Interviewer: The target is the tRNA threonylcarbamoyladenosine biosynthesis protein TsaE from Actinomycetota.

Target sequence: MILRETGVDLERLEEIGRRLAQVLRPGDVVLLFGPLGAGKTTLIRVVARALGVTDTVRSPSFTIANIYSGAVTVNHLDLYRLEGIEAEDALALEEYLTADAVVLIEWPEAGRDRLEEPTFEIHLEHESLQTRSVRVEAGSEAGAARWAAADPGEGGL

Starting minibinder: MTPLEKMFEELMAAYLAVNAFDDDTYDARDKGLITKKQFKENEAYVMYQKIILKKKFDEWKELKRQ

Predicted starting complex, target first:
């Protein structure tokens, strides 16, 4: 475990997202866990913007994924639809796990058996209407070292 | 389509609508098209809707298990 914080408001969540973006590289996979409204999509927007995405970041609607162009390619997946469908659409899941992209996955539980070891796991839980708890785990020592080397003071107000 | 499948698709449509509103809110903020006050009000609305949706998806999951 490389980060555990409580009392995380929106501004602090955005700072955490910018630190995460500093350490992400093409081929990395990030899984975001937490209930609806815990801030998963907010964190993805911050990370994508910090990686140079200038297009509007939108939650996937008719497919499981949106692809954005920034300084690197960002593949944004939301697997929640897989809860209610046969595994047929899950065949497309692996196509988004490419070596030239940073892959950010909301609701990974629905496709967990199709996912290999992620680079990072982010766990969000509600505390109040204004705050959440955030836990970050690295899937490897290399990921943990990259996190530790990032400038923790890069967050803005 | 079964009644349970119909329920899920209706919940999914609501989930996608709330996501689209939230996406629009962030886009508008980034472009300077809404005030800080309006942004906060929109985010409160989104949070309220997501709490409702969570309860409804939990009910769907319970029915699916039966």

All structures and outcomes here are computed predictions rather than measurements.

If the binder carries D23Q, does its predicted binding get stronger?

Designer: No, it is predicted to weaken, so the starting design stays. In the binder's first helix, D23 forms a salt bridge with target R45, lies against R58 and hydrogen-bonds to the S59 backbone. Glutamine removes the charge, which may matter, but the variant cannot be placed reliably enough to tell.

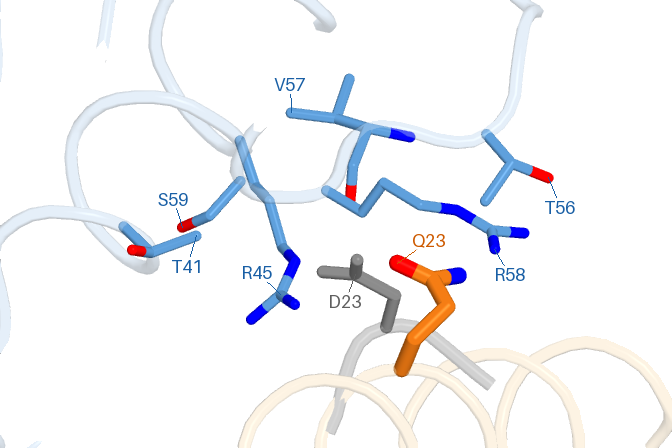
D23Q near target R45, R58 and S59, with the old side chain gray, the new one orange and target residues blue. Throughout, dashed lines are the polar contacts of just the one model drawn; some don't hold up in repeat predictions, and the text doesn't count them.

Interviewer: Is Y26W/F57R worth synthesizing for tighter binding?

Designer: Yes, the prediction favors it, and it becomes the best design so far. Binder W26 gives up tyrosine's hydrogen bond to target T42 but reaches L10. In the second helix, R57 keeps phenylalanine's contact with target Y80, trades L36 for W107 and pairs with E83. Neither substitution can be credited alone.

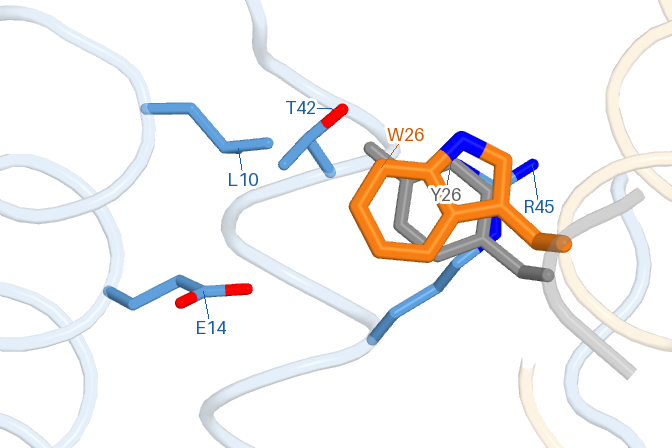
Y26W beside target L10, E14, T42 and R45.

Interviewer: Is M12L predicted to be a poorer binder than the best design so far?

Designer: No, it is modelled as a better one and carries forward. Both side chains rest against target Y80 and R81 from the first helix, so the contacts don't explain the gain.

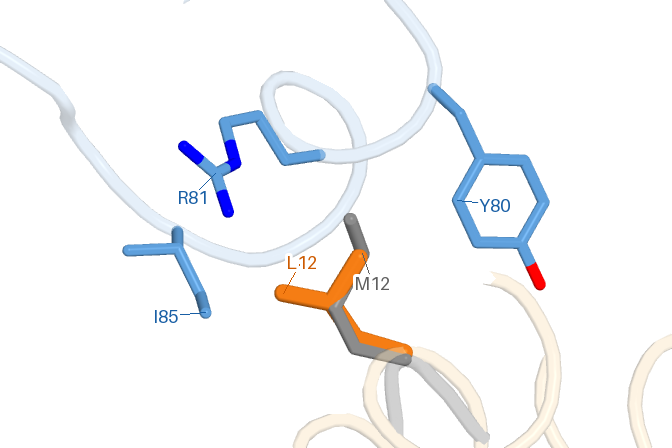
M12L beside target Y80, R81 and I85.

Interviewer: Does adding D22W strengthen predicted binding?

Designer: No, computed binding is far weaker, so the binder keeps D22 and its salt bridge to target R45. A bulky, uncharged ring may not suit this polar spot, though there is no trustworthy model of the variant complex.

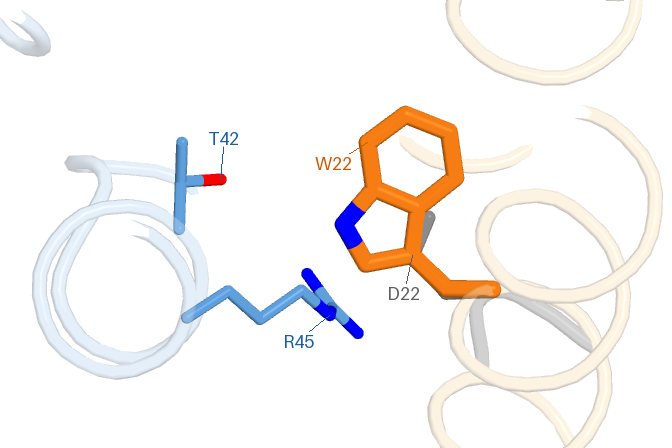
D22W laid onto the earlier design's pose, near target T42 and R45.

Interviewer: Is K50G worth making?

Designer: Yes, it is expected to bind better and is kept. In the second helix, K50 lies against target L36 and G37, whereas glycine only grazes P35 and L36. Binder V18 now meets target L36, and binder M47 reaches target S128 and L129. Removing the long side chain may let its neighbors settle against these loops.

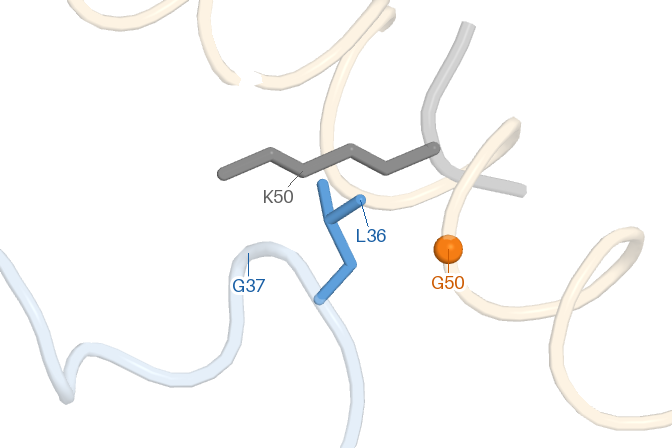
K50G beside target L36 and G37.

Interviewer: Does the reversion W26Y make a poorer binder in the predictions?

Designer: No, a better one is predicted, so tyrosine carries forward. It loses tryptophan's contact with target L10 but restores the hydrogen bond to T42, and its hydroxyl may suit these polar surroundings. This suggests that F57R drives the earlier paired gain, although the background has since changed.

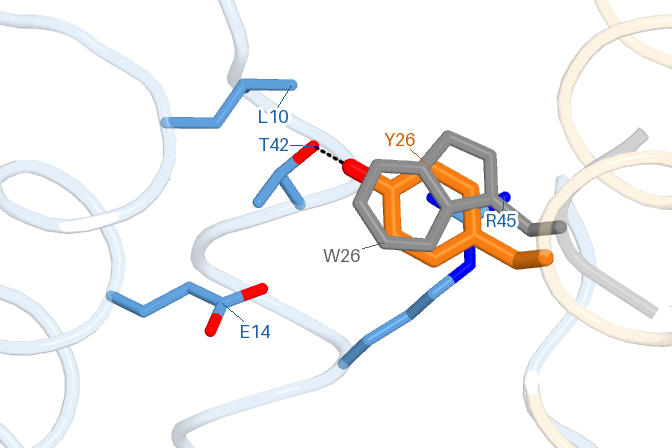
W26Y beside target L10, E14, T42 and R45.

Interviewer: With A44S, does modelled binding get stronger?

Designer: No, it is predicted to stay about the same, and alanine remains. From the second helix, A44 just brushes target L129 and Q130. Serine adds a hydrogen bond to Q130, which may merely replace one with water.

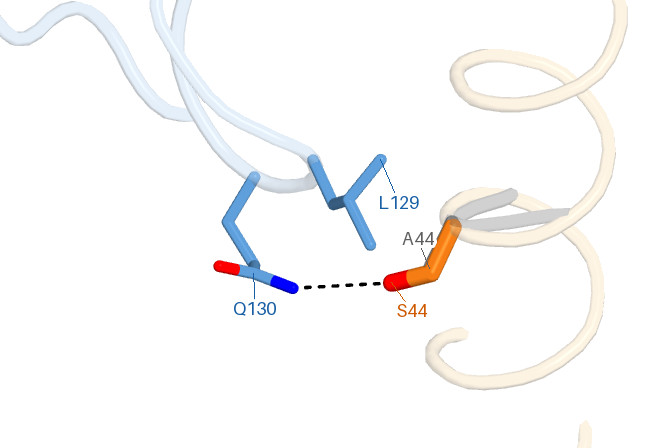
A44S beside target L129 and Q130.

Interviewer: Is Y15K/D22E/D23L/E43M worth synthesizing?

Designer: Yes, it is predicted to bind better and becomes the best design so far. In the first helix, K15 replaces tyrosine's hydrogen bonds to target D78 and W107 with a salt bridge to D78, while still lying along L36, Y80 and W107. Binder positions 22 and 23 both give up salt bridges to target R45. The longer E22 hydrogen-bonds to target T42 and its backbone, while binder L23 nestles among target T41, R45, V57 and R58. In the second helix, M43 touches target L10, as glutamate does. The gain belongs to the group.

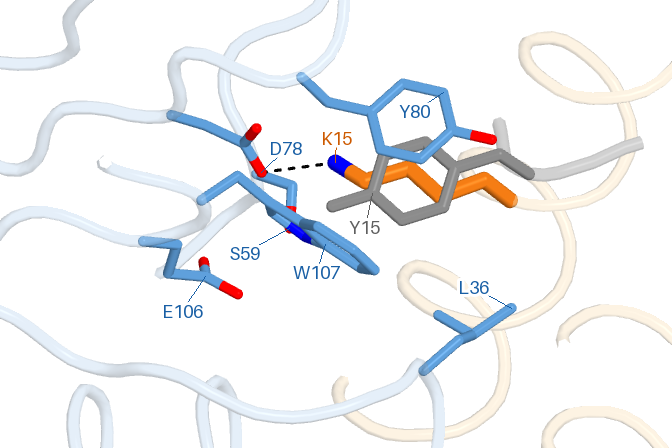
Y15K among target L36, D78, Y80 and W107.

Interviewer: Is N19E expected to be a poorer binder than that design?

Designer: Yes, it is modelled as poorer, so N19 stays in the first helix. Both residues hydrogen-bond to target S59, but glutamate brings negative charge near D78 and E106, and binder E22 loses its bonds to target T42. Charge combined with extra length may be the trouble.

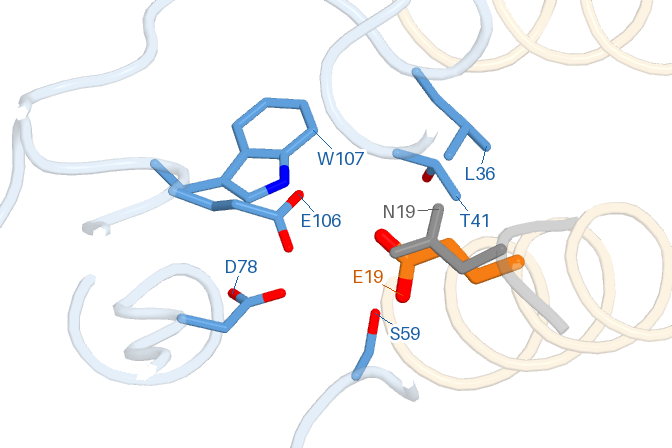
N19E near target L36, S59, D78 and E106.

Interviewer: If the binder carries R29E, does computed binding improve?

Designer: No, it is predicted to weaken, and R29 stays. This first-helix arginine pairs with target E14, despite sitting near the positive R45. Glutamate finds no lasting contact, so the lost salt bridge plausibly contributes.

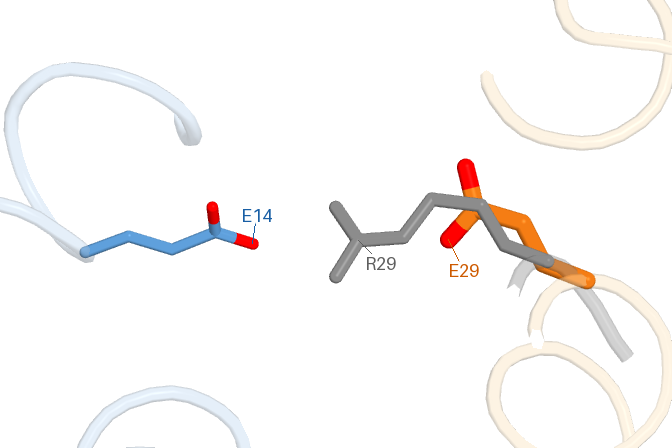
R29E near target E14.

Interviewer: Is K54F worth making for tighter binding?

Designer: No, it is expected to bind worse and is dropped. In the second helix, K54 lies against target P35 and H126, while phenylalanine keeps only P35. A flexible chain may span the two more easily than a rigid ring.

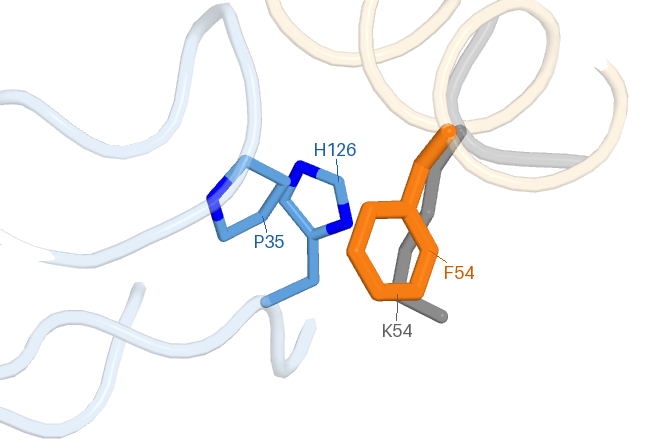
K54F beside target P35 and H126.

Interviewer: Is E22D/L23D a poorer binder by prediction?

Designer: Yes, it is computed to be poorer, so E22 and L23 remain. Binder D23 recovers its bonds to target R45 and S59 but lacks leucine's contacts with T41 and V57. The shorter binder D22 loses the hydrogen bonds to target T42 and hardly reaches R45. This supports the E22/L23 pair without separating their contributions.

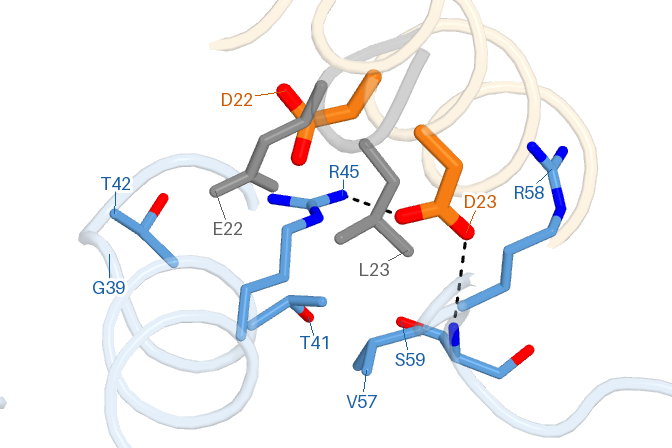
E22D/L23D near target T41, T42, R45, V57, R58 and S59.

Interviewer: Does N19D strengthen predicted binding?

Designer: No, modelled binding stays about the same, and N19 is retained. Aspartate keeps the hydrogen bond to target S59 and adds one to T41, perhaps offsetting repulsion from D78 and E106. Negative charge alone therefore doesn't explain the N19E result.

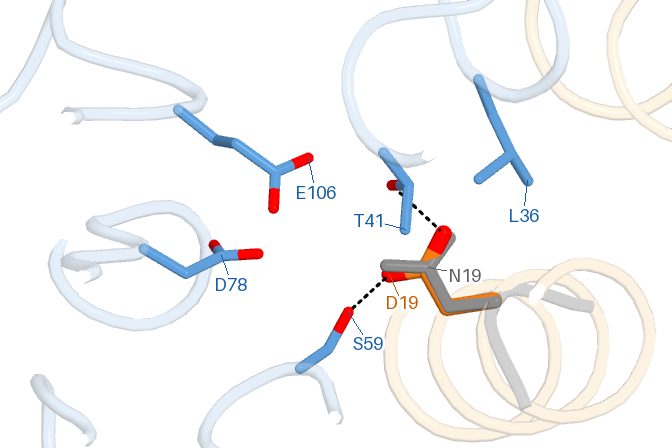
N19D near target T41, S59, D78 and E106.

Interviewer: Is V18L worth synthesizing?

Designer: Probably not; predicted binding looks unchanged, so valine stays. Both side chains meet target L36 from the first helix, and the extra carbon finds no new partner.

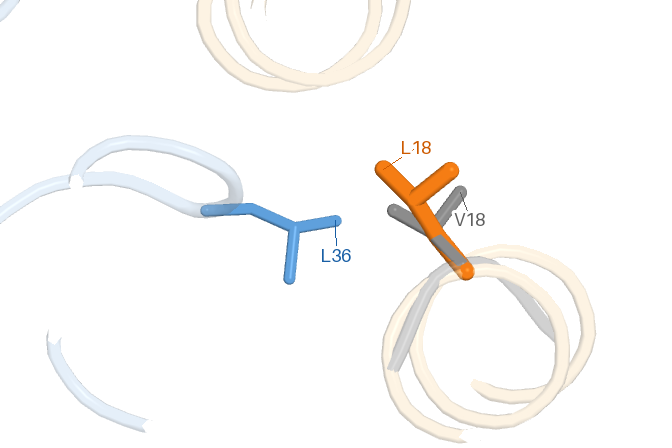
V18L beside target L36.

Interviewer: Is R57N modelled as a poorer binder?

Designer: No, it is predicted to be equivalent, and arginine stays. Asparagine gives up target W107 and the E83 salt bridge, but still touches Y80 and adds a hydrogen bond to it. That salt bridge therefore seems dispensable.

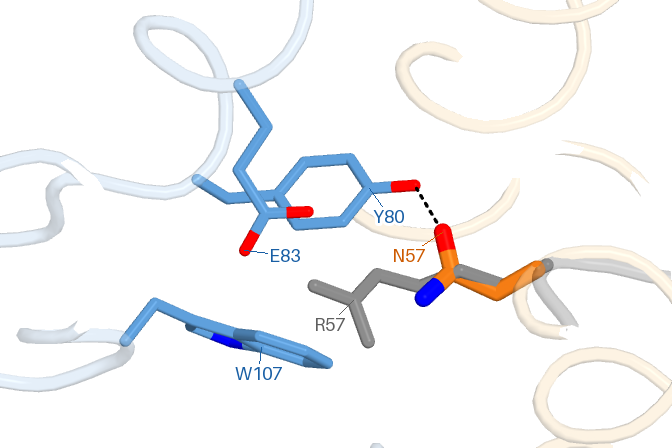
R57N near target Y80, E83 and W107.

Interviewer: With I51Q, does computed binding get stronger?

Designer: No, it is expected to stay about the same, so I51 remains. Either side chain leans on target H126 from the second helix, suggesting that this contact tolerates a polar residue.

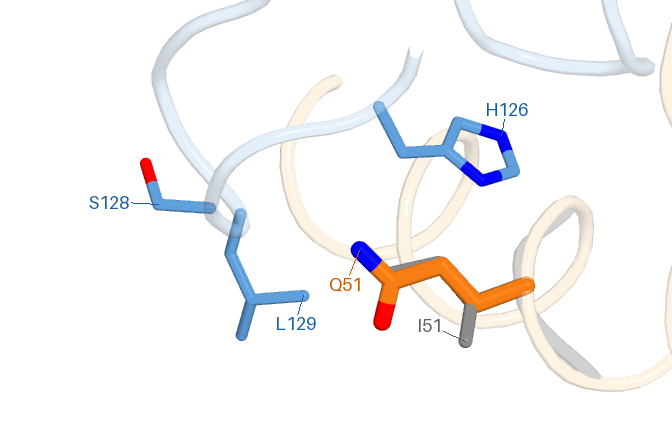
I51Q near target H126, S128 and L129.

Interviewer: Which design is best overall?

Designer: The one carrying M12L/Y15K/D22E/D23L/E43M/K50G/F57R. It is predicted to bind far better than the start, with a confidently modelled interface.

Its sequence: MTPLEKMFEELLAAKLAVNAFELDTYDARDKGLITKKQFKENMAYVMYQGIILKKKRDEWKELKRQ

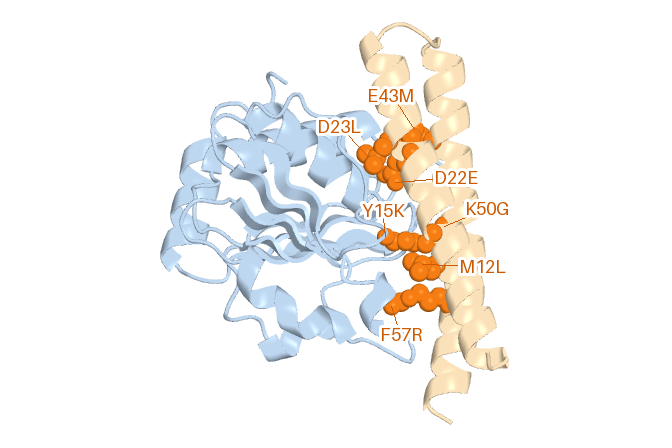
The whole final complex, with the target pale blue, the binder pale orange and side chains that differ from the start as orange spheres.

Interviewer: What does this target want from a binder?

Designer: Along the binder's first helix, the predictions favor leucine at 12 against target Y80 and R81, tyrosine at 26 near target E14 and T42, and arginine at 29 to pair with target E14. They favor glutamate at 22 together with leucine at 23, combining hydrogen bonds to target T42 with nonpolar contact around T41 and V57. Lysine at 15 complements target D78, though it is supported only as part of a group. Position 19 suits a short polar residue that bonds to target S59.

On the second helix, they favor glycine over lysine at 50, beside target L36, and lysine at 54 across target P35 and H126. Position 57 accepts arginine or asparagine against target Y80, and the substitutions at binder 18, 44 and 51 make little difference.

In the backgrounds tried, the predictions argue against glutamate at binder 19 or 29, glutamine at 23, phenylalanine at 54 and, most strongly, tryptophan at 22.